The target is the endoribonuclease YbeY from Acidobacteriota.

Target sequence: MIREAREIDFIWEAEEAEPPDSRVHEFVNDLFDRLNLDGAELSILVTRDDHMRELNATYRGKDRTTDVLSFPGGGPLPDGSHHLGDVVISHDQLVRQAAELGQSVARELRFLILHGVLHLLGHDHETDDGEMMALQSSLKRELATYFF

Starting antibody Fv, with heavy chain (HC) and light chain (LC) each numbered sequentially: VH: QVQLQQSDAELVKPGASVKISCKASGYTFTDYAIHWAKQKPEQGLEWIGYIKPSDGATKYNEKFKGKATLTADKSSSTAYMQLNSLTSEDSAVYFCKRTKQAHWGQGTTLTVSS VL: DIQMTQSPASLSVSVGETVTITCRASENVVDFLAWYQQKQGKSPQLLVYAADYLADGVPSRFSGSGSGTQYSLKINSLQSEDFGSYYCQHSLGGTYTFGGGTRLEIK

Co-folded model of the target and the binder:
């Protein structure tokens, strides 16, 4: 029932590459279960560096690419669901970071999604007392099958 | 040693504005956000908002939008909160706080009286 | 907005006792909950963040617990320096809301 109220969209726009076997829907549902997010809407877009640079310039005022952007939704809706928003990931940065870390692309993708979801919940490790990083580390351990 | 030194108590008339300062020392000012809170004797603590001194980004409690304006001066390592259109409801102690370890200023008492 | 209900409002106890203070959120705050201590005439001090992480320098007799909408602060073997007021605060959505406070007094 609770999972039936969830809307998790995963869109892969890196046309020249095959999407990995990423287990994104399985992972996000387990993440939401751990966070007690009963009804939630999340959109995940994997796109190219040039589109990411355009988005970053338009919405953050920074003329450069980045690895992840988060665009908050409206928050809790009248029907009790959570409109988390959008997590946008640069495919080019994802591949480079996975290689630098010795990680599969699928594992790095799931990490960037975790990070983006925490930002959509309003966390910013620059403005908090450490709770974002504490929760991120805890969630990686609790959901270890997705990261190790 | 991290320290946040706030400006002295203020006695002001209704309708005026006041600017409370929070001078930081003992750390790199631009590395940490500054939060502001209000405390009335009978009502506990209320969060006002924060500022990121690195780029000036702010976020406000909806209740304080239009009432409070947060700024920061990197060159003097000082955060400021301006309160506008003061009424007796604005009489309180105001605190600044740095993130990480939650270092707090000593508080600034504001009294709005005719 | 998420409302925070803190109980009890006040509590009279002796040194050496164990106390539990509770905080209920009107909505799931997803472990984004902190506890502060404030002694008379002083600034607040952070005790716990992210529901159960102890801030640096805080004695191990303090502990936080809970999830979802229900959170608790426990003080084991209360010391004379622990008297004062305690506040919970959620930080979900990048907004910050304090509970109404609990005054802890010497019996």
């Amino acid at each position: 029932m609770i999972r039936e109220a969830r809307e998790i969209d995963f869109i892969w726009e890196a046309e020249e590459a095959e999407p990995p076997d990423s287990r994104v829907h399985e992972f996000v549902n387990d993440l939401f279960d751990r966070l007690n997010l009963d009804g939630a809407e999340l959109s995940i877009l994997v796109t190219r560096d040039d589109h990411m640079r355009e988005l970053n310039a338009t919405y953050r005022g920074k003329d450069r690419t980045t690895d992840v952007l988060s665009f908050p939704g409206g928050g809790p809706l009248p029907d009790g669901s959570h409109h988390l928003g959008d997590v946008v990931i640069s495919h080019d940065q994802l591949v480079r970071q996975a290689a630098e870390l010795g990680q599969s692309v699928a594992r790095e993708l799931r990490f960037l999604i975790l990070h983006g979801v925490l930002h959509l919940l309003g966390h910013d490790h620059e403005t908090d007392d450490g709770e974002m990083m504490a929760l991120q580390s805890s969630l990686k351990r609790e959901l270890a099958t997705y990261f190790f | 040693q991290v320290q946040l030194q706030q400006s002295d108590a203020e006695l002001v008339k209704p309708g005026a504005s006041v600017k409370i300062s929070c001078k930081a020392s003992g750390y790199t000012f631009t590395d940490y956000a500054i939060h502001w809170a209000k405390q009335k004797p009978e009502q506990g603590l209320e969060w006002i908002g924060y500022i990121k001194p690195s780029d000036g980004a702010t976020k406000y409690n909806e209740k304080f939008k239009g009432k409070a304006t947060l700024t920061a001066d990197k060159s003097s390592s000082t955060a400021y909160m301006q309160l506008n259109s003061l009424t007796s409801e604005d009489s309180a102690v105001y605190f600044c706080k740095r993130t990480k370890q939650a270092h707090w200023g000593q508080g600034t008492t504001l009294t709005v009286s005719s | 907005d998420i409302q925070m209900t803190q109980s009890p409002a006040s509590l009279s106890v002796s040194v050496g006792e164990t106390v539990t203070i509770t905080c209920r959120a009107s909505e799931n705050v997803v472990d984004f909950l902190a506890w502060y201590q404030q002694k008379q005439g002083k600034s607040p001090q952070l005790l716990v963040y992210a529901a159960d992480y102890l801030a640096d320098g805080v004695p191990s007799r303090f502990s936080g617990s809970g999830s979802g909408t229900q959170y608790s602060l426990k003080i084991n073997s209360l010391q004379s320096e622990d008297f004062g007021s305690y506040y919970c605060q959620h930080s979900l959505g990048g907004t910050y809301t304090f509970g109404g406070g609990t005054r802890l007094e010497i019996k």

Every structure and every effect on binding described here comes from computation, not from experiment.

Round 1. Does HC Tyr50Leu compromise predicted binding relative to the starting design?

Result: No, it matches it. Leucine rests against target Thr127 just as the CDR-H2 tyrosine does, so an aromatic ring seems unnecessary here. A few polar contacts elsewhere disappear without evident cost. The starting sequence remains the working design.

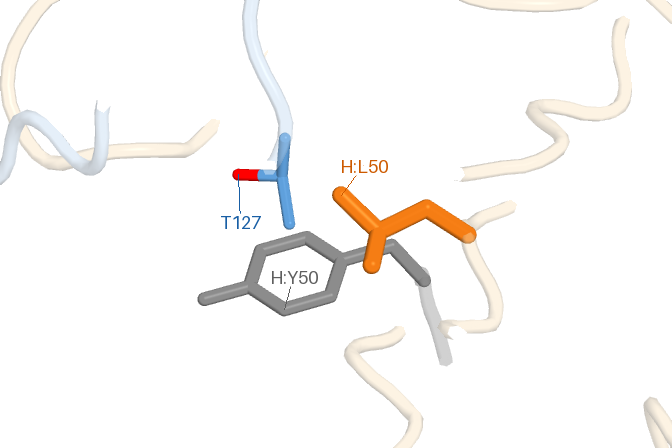
HC Tyr50Leu beside target Thr127, with the old side chain in gray, the new one in orange and target residues in blue. The close-ups each come from a single predicted structure, whose polar contacts are dashed; some don't hold up in repeat predictions, and the text doesn't count them.

Round 2. In the computational model, does HC Ala57Ile + LC Tyr53Phe tighten or loosen the complex?

Result: Neither, and the edits are dropped. HC position 57 makes no lasting contact with the target as either residue. In CDR-L2, Phe53 still lies against target Ala134 but lacks the hydroxyl that hydrogen-bonds to its backbone, which suggests that this bond adds little.

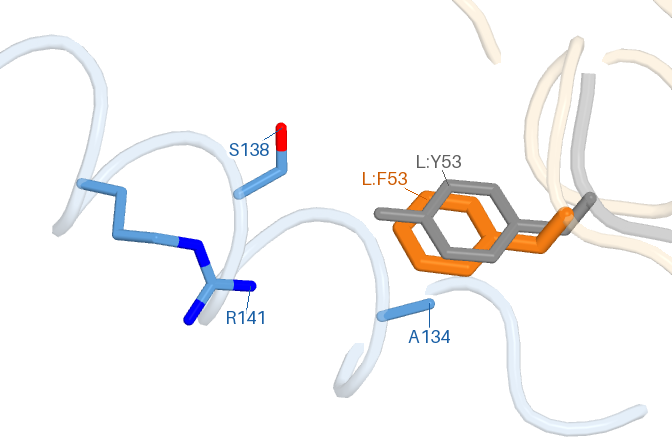
LC Tyr53Phe with target Ala134, Ser138 and Arg141.

Round 3. What effect does LC Asp31Leu + LC Phe32Ser have on predicted affinity?

Result: It falls sharply, and the pair is discarded. In the working design, these CDR-L1 neighbours both touch target Leu135, while LC Asp31 forms a salt bridge with target Arg34 and LC Phe32 also covers target Leu121 and Glu131. The edited antibody cannot be placed reliably, so its contacts are unknown. Losing the charge, the ring or both could be responsible.

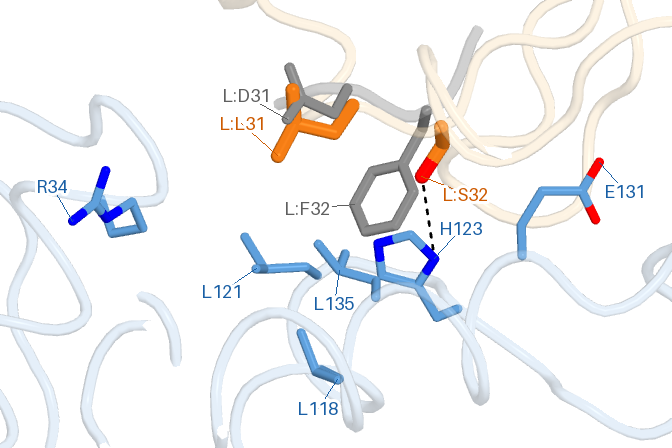
LC Asp31Leu + LC Phe32Ser with target Arg34, Leu121, His123, Glu131 and Leu135.

Round 4. Is predicted binding lower or higher after HC Ala102Asn?

Result: Higher, and the edit joins the working design. The CDR-H3 alanine only grazes target Asp129, the asparagine has no consistent target contact, and LC Tyr36 loses its hydrogen bond to that aspartate. The contacts do not explain the gain.

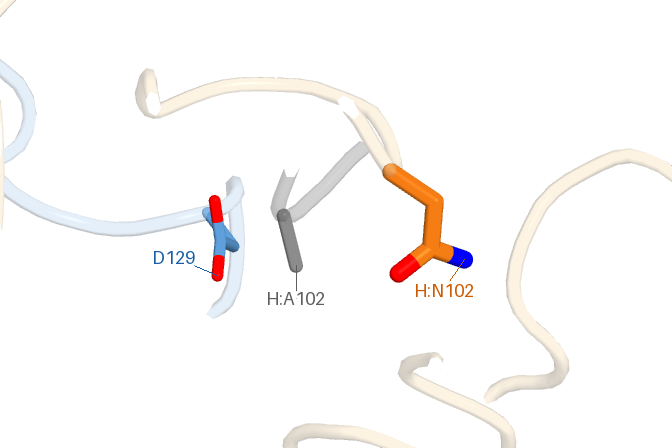
HC Ala102Asn near target Asp129.

Round 5. Does HC Lys100Thr compromise predicted binding relative to the working design?

Result: Yes, severely, so the lysine stays. From CDR-H3, HC Lys100 forms a salt bridge with target Asp128 and hydrogen bonds to the backbone of target His125 and Asp128, while its own backbone bonds to target Asp129. With threonine, the model finds no trustworthy binding arrangement. A short, neutral side chain probably lacks the reach and charge that this acidic loop calls for.

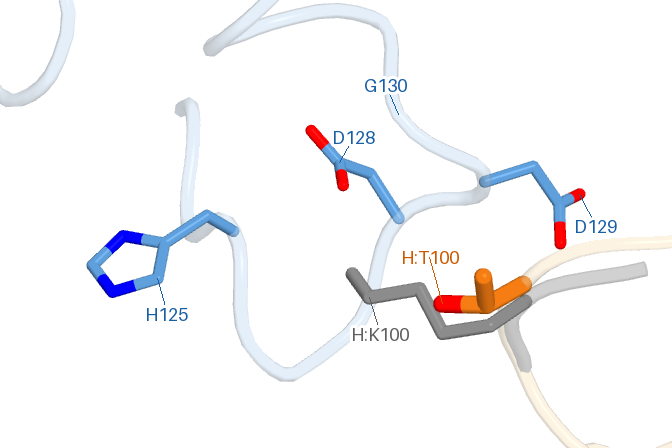
HC Lys100Thr with target His125, Asp128, Asp129 and Gly130.

Round 6. Does LC Leu92Trp tighten or loosen the modelled complex?

Result: It tightens it, and the tryptophan is carried forward. The CDR-L3 leucine reaches only target Leu121, whereas the indole spreads across target Leu35, Leu121 and His123. Covering more of this largely nonpolar patch plausibly outweighs what is lost: the hydrogen bonds from LC Asn28 to the backbone of target Leu35 and Asn36, and the contact between LC Phe32 and target Leu121.

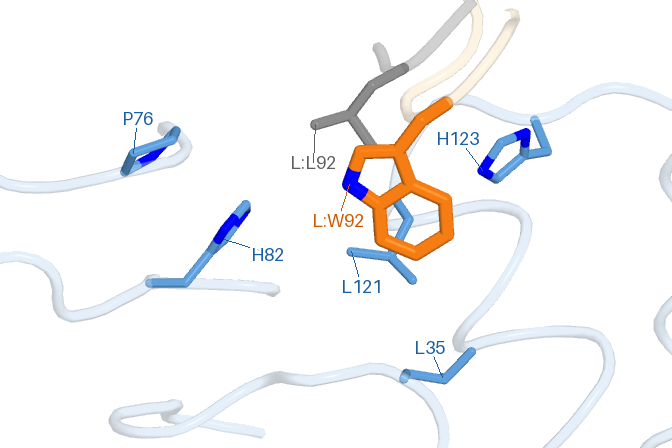
LC Leu92Trp with target Leu35, Leu121 and His123.

Round 7. How does LC Trp92Thr + LC Gly93Asn affect computed affinity?

Result: It decreases greatly, and neither edit is kept. LC Thr92 merely brushes target Leu121, giving up the broad coverage of tryptophan. The backbone hydrogen bond from LC position 93 shifts from target His123 to Leu121. Uncovering the patch is a likely cause, though replacing a flexible glycine may also hurt.

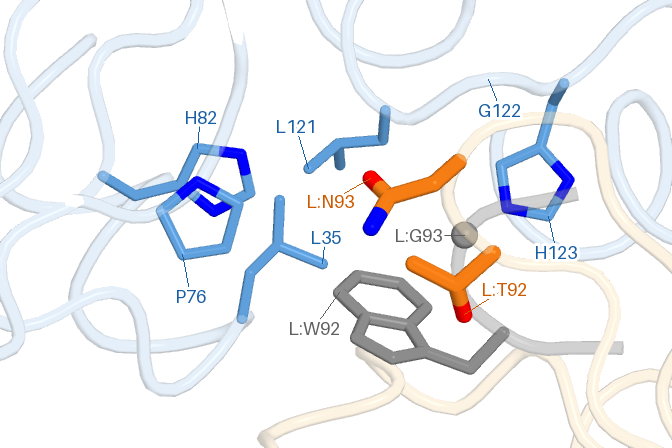
LC Trp92Thr + LC Gly93Asn with target Leu35, Leu121, Gly122 and His123.

Round 8. Is binding expected to be lower or higher after LC Tyr53Asn + LC Tyr96Ile?

Result: Essentially the same, and the working design stands. LC Asn53 scarcely reaches target Ala134, where the tyrosine sits snugly. In CDR-L3, Tyr96 has only marginal contact with target Thr127 and Asp128, and isoleucine loses even that. Neither ring appears to carry much of the interface.

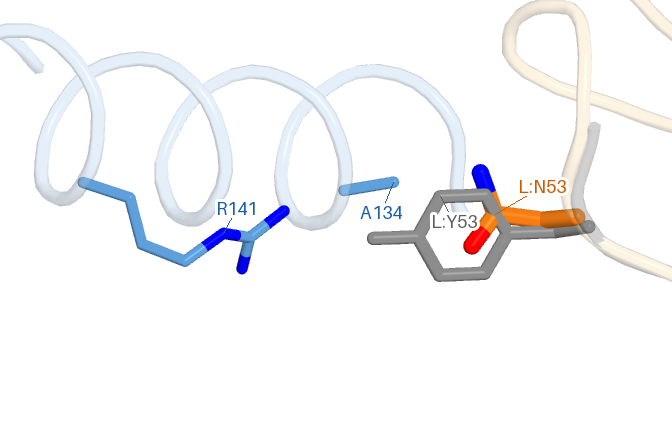
LC Tyr53Asn with target Ala134 and Arg141.

Round 9. Does LC Phe32Lys compromise modelled binding?

Result: Yes, drastically, and it is rejected. In the working design, the LC Phe32 ring nestles against target His123, Glu131, Met132 and Leu135. Lysine might in principle pair with the glutamate, yet no dependable complex is predicted. Together with the serine in round 3, this suggests that the site needs a bulky nonpolar side chain.

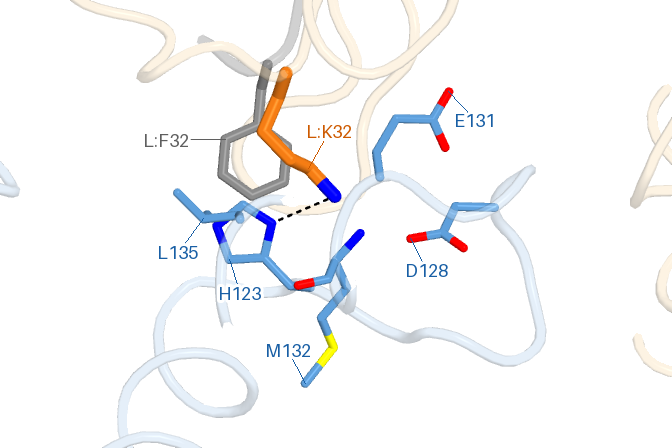
LC Phe32Lys with target His123, Glu131, Met132 and Leu135.

Round 10. In the model, does HC Thr99Ser tighten or loosen the complex?

Result: Neither, so threonine stays in the working design. It lies in CDR-H3 against target Thr127 and Asp128. Serine keeps the first contact, drops the second and adds a hydrogen bond to the backbone of target Glu126. Next door, HC Lys100 also trades some packing for a backbone hydrogen bond, and the exchanges appear to cancel.

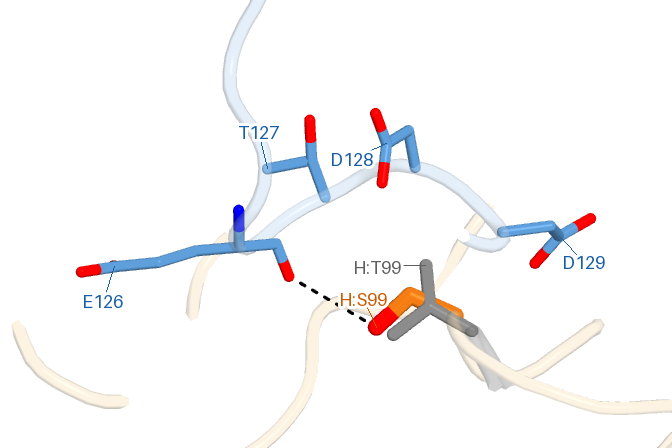
HC Thr99Ser with target Glu126, Thr127, Asp128 and Asp129.

Round 11. What does LC Tyr96Ser do to predicted affinity?

Result: It has no discernible effect and is not adopted. Serine gives up the tyrosine's faint contact with target Thr127 and Asp128, and small gains and losses occur elsewhere. As with isoleucine in round 8, removing this ring seems to cost little.

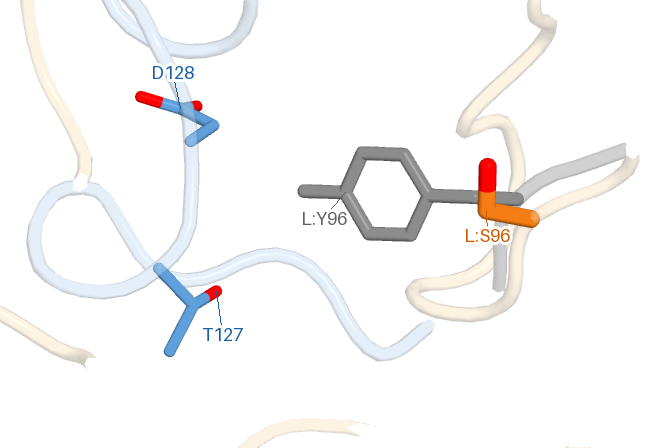
LC Tyr96Ser with target Thr127 and Asp128.

Round 12. Is computed binding lower or higher after HC Lys52Asp + LC Trp92Leu?

Result: Lower, and both edits are set aside. HC Lys52 in CDR-H2 forms salt bridges with target Asp124 and Glu126. Aspartate loses them, hardly touches target Thr127 and brings a negative charge toward an acidic loop. LC Leu92 again contacts only target Leu121. Since that reversal undoes the gain of round 6, the cost of the charge swap alone is unknown.

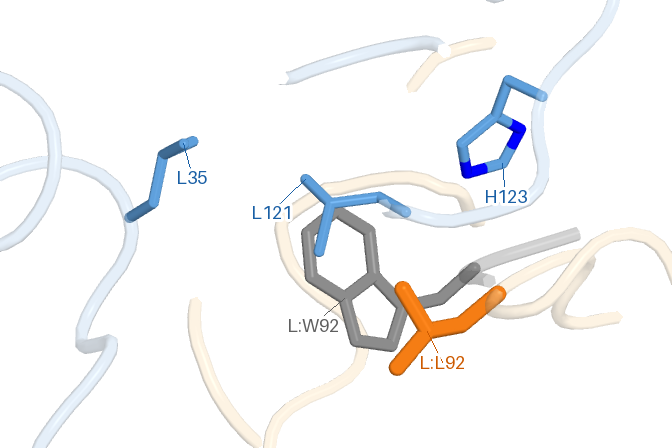
LC Trp92Leu with target Leu35, Leu121 and His123.

Round 13. Does HC Ala33Leu + LC Tyr49Gln compromise predicted binding?

Result: Yes, and the working design is unchanged. In CDR-H1, Leu33 touches target Thr127 as alanine does, but HC His35 and HC Tyr50 lose their hold on that threonine, possibly through crowding. In the LC framework, Gln49 swaps the tyrosine's packing against target Gly130 and Glu131 for a hydrogen bond to the backbone of target Asp129. Either edit could account for the decline.

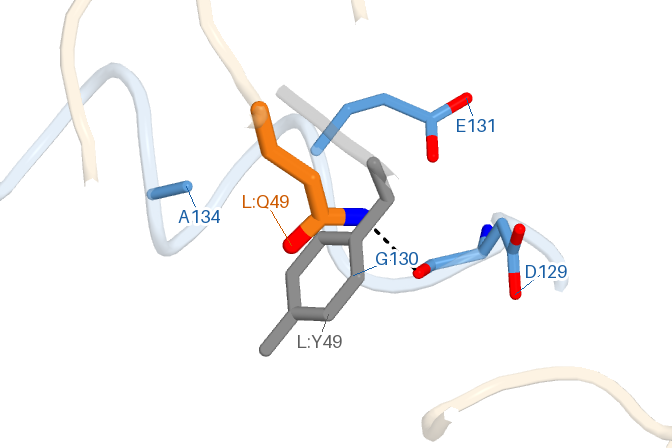
LC Tyr49Gln with target Asp129, Gly130, Glu131 and Ala134.

Round 14. Does HC Lys97Met + LC Tyr53Arg tighten or loosen the computed complex?

Result: It loosens it greatly, and the pair is dropped. Methionine cannot make the salt bridge from HC Lys97 in CDR-H3 to target Asp129, and has no stable contact of its own. LC Arg53 only skims target Ala134. Because phenylalanine and asparagine are tolerated at LC position 53, the lost salt bridge is the likelier cause, although arginine may also be unwelcome near target Arg141.

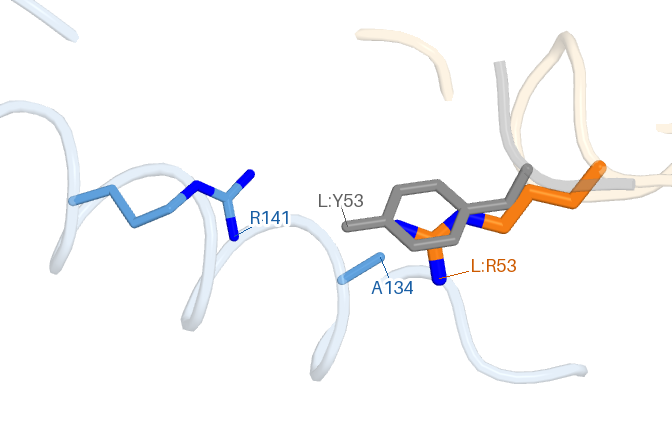
LC Tyr53Arg with target Ala134 and Arg141.

Round 15. What is the effect of HC Thr99Ser + LC Tyr96Arg on predicted affinity?

Result: Affinity increases, and both edits enter the working design. LC Arg96 replaces a barely engaged tyrosine and forms a salt bridge with target Glu131. HC Ser99 again gives up packing against target Asp128 and bonds to the backbone of target Glu126, while HC Gln101 gains hydrogen bonds to target Asp129. The serine alone is neutral in round 10, so the arginine probably drives the gain, though it may need the serine to do so.

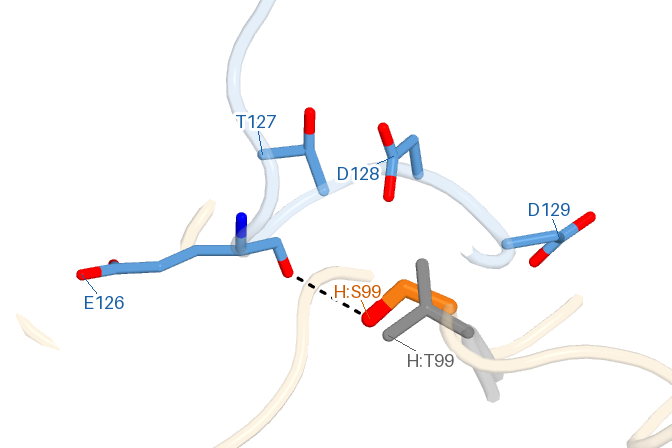
HC Thr99Ser with target Glu126, Thr127, Asp128 and Asp129.

Round 16. Is modelled binding lower or higher after HC Gln101Asp + LC Gly93Ser?

Result: Lower, so neither is retained. HC Gln101 in CDR-H3 lies against target Asp129 and hydrogen-bonds to it through both backbone and side chain. Aspartate all but loses contact, perhaps because the two carboxylates repel. LC Ser93 preserves the glycine's backbone bond to target His123, which points toward the HC edit without isolating it.

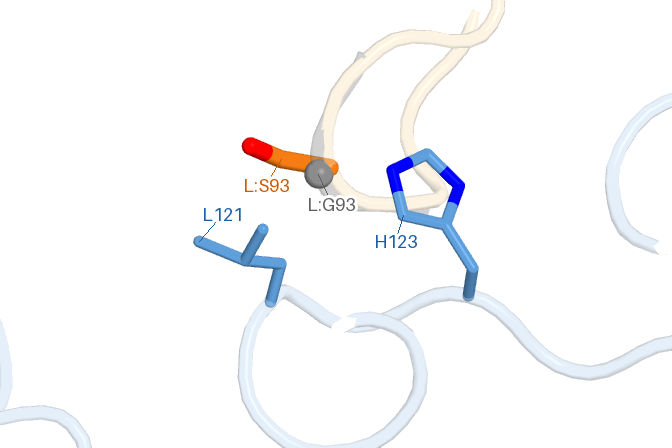
LC Gly93Ser with target Leu121 and His123.

Round 17. Does LC Asp31Gly compromise predicted binding relative to the working design?

Result: No, it matches it, and the aspartate stays. Glycine gives up the salt bridge with target Arg34 and just brushes target Leu135, which LC Ala50 now contacts. The bridge appears dispensable, making the loss of LC Phe32 the more plausible cause of the drop in round 3.

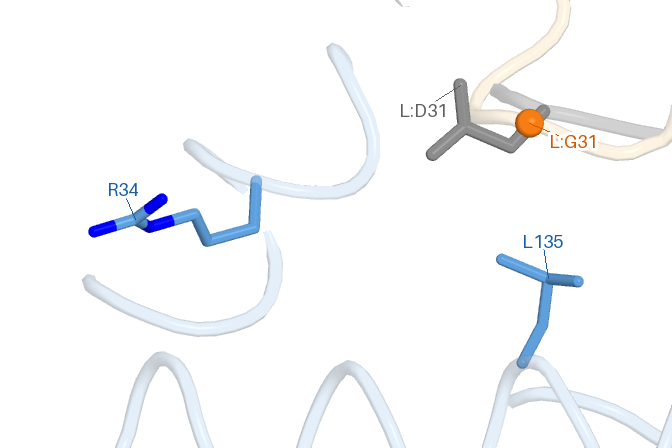
LC Asp31Gly with target Arg34 and Leu135.

The best design overall carries HC Thr99Ser + HC Ala102Asn + LC Leu92Trp + LC Tyr96Arg. It is predicted to bind far better than the starting antibody, with a confidently modelled interface.

Final sequence: VH: QVQLQQSDAELVKPGASVKISCKASGYTFTDYAIHWAKQKPEQGLEWIGYIKPSDGATKYNEKFKGKATLTADKSSSTAYMQLNSLTSEDSAVYFCKRSKQNHWGQGTTLTVSS VL: DIQMTQSPASLSVSVGETVTITCRASENVVDFLAWYQQKQGKSPQLLVYAADYLADGVPSRFSGSGSGTQYSLKINSLQSEDFGSYYCQHSWGGTRTFGGGTRLEIK

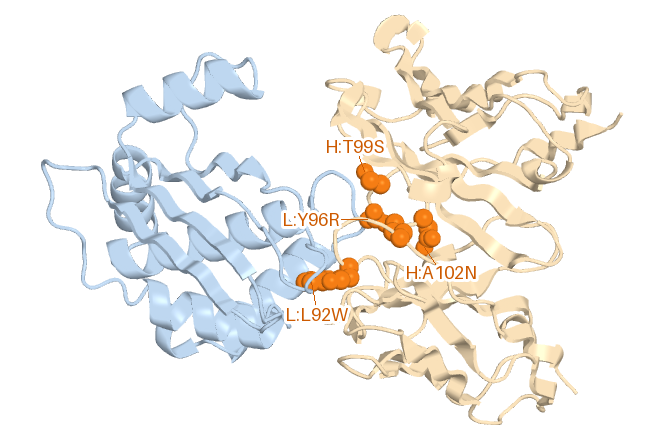
The whole final complex, with the target in pale blue, the binder in pale orange and side chains that differ from the start as orange spheres.

What does this target want from a binder? The predictions favor positive charge along its acidic stretch from Asp124 to Glu131. HC Lys100, paired with target Asp128, has the most direct support. HC Lys97 at target Asp129, LC Arg96 at target Glu131 and HC Lys52 at target Asp124 and Glu126 fit the same pattern, though they change only in paired edits. The loop also offers backbone hydrogen bonds to HC His35, Ser99 and Gln101.

Beside that loop, the predictions favor large aromatic side chains: LC Trp92 over target Leu121 and His123, and LC Phe32 against target His123, Glu131 and Leu135. They also favor HC Asn102, for reasons the contacts leave unclear. There appears to be more freedom at HC positions 50 and 57 and LC position 31, and among neutral residues at LC position 53.

The changes to avoid, according to the model, are shrinking or charging those two aromatics, removing the CDR-H3 lysines and facing the acidic loop with aspartate. On weaker evidence, from paired edits, it also favors keeping HC Ala33 small and LC Tyr49 aromatic.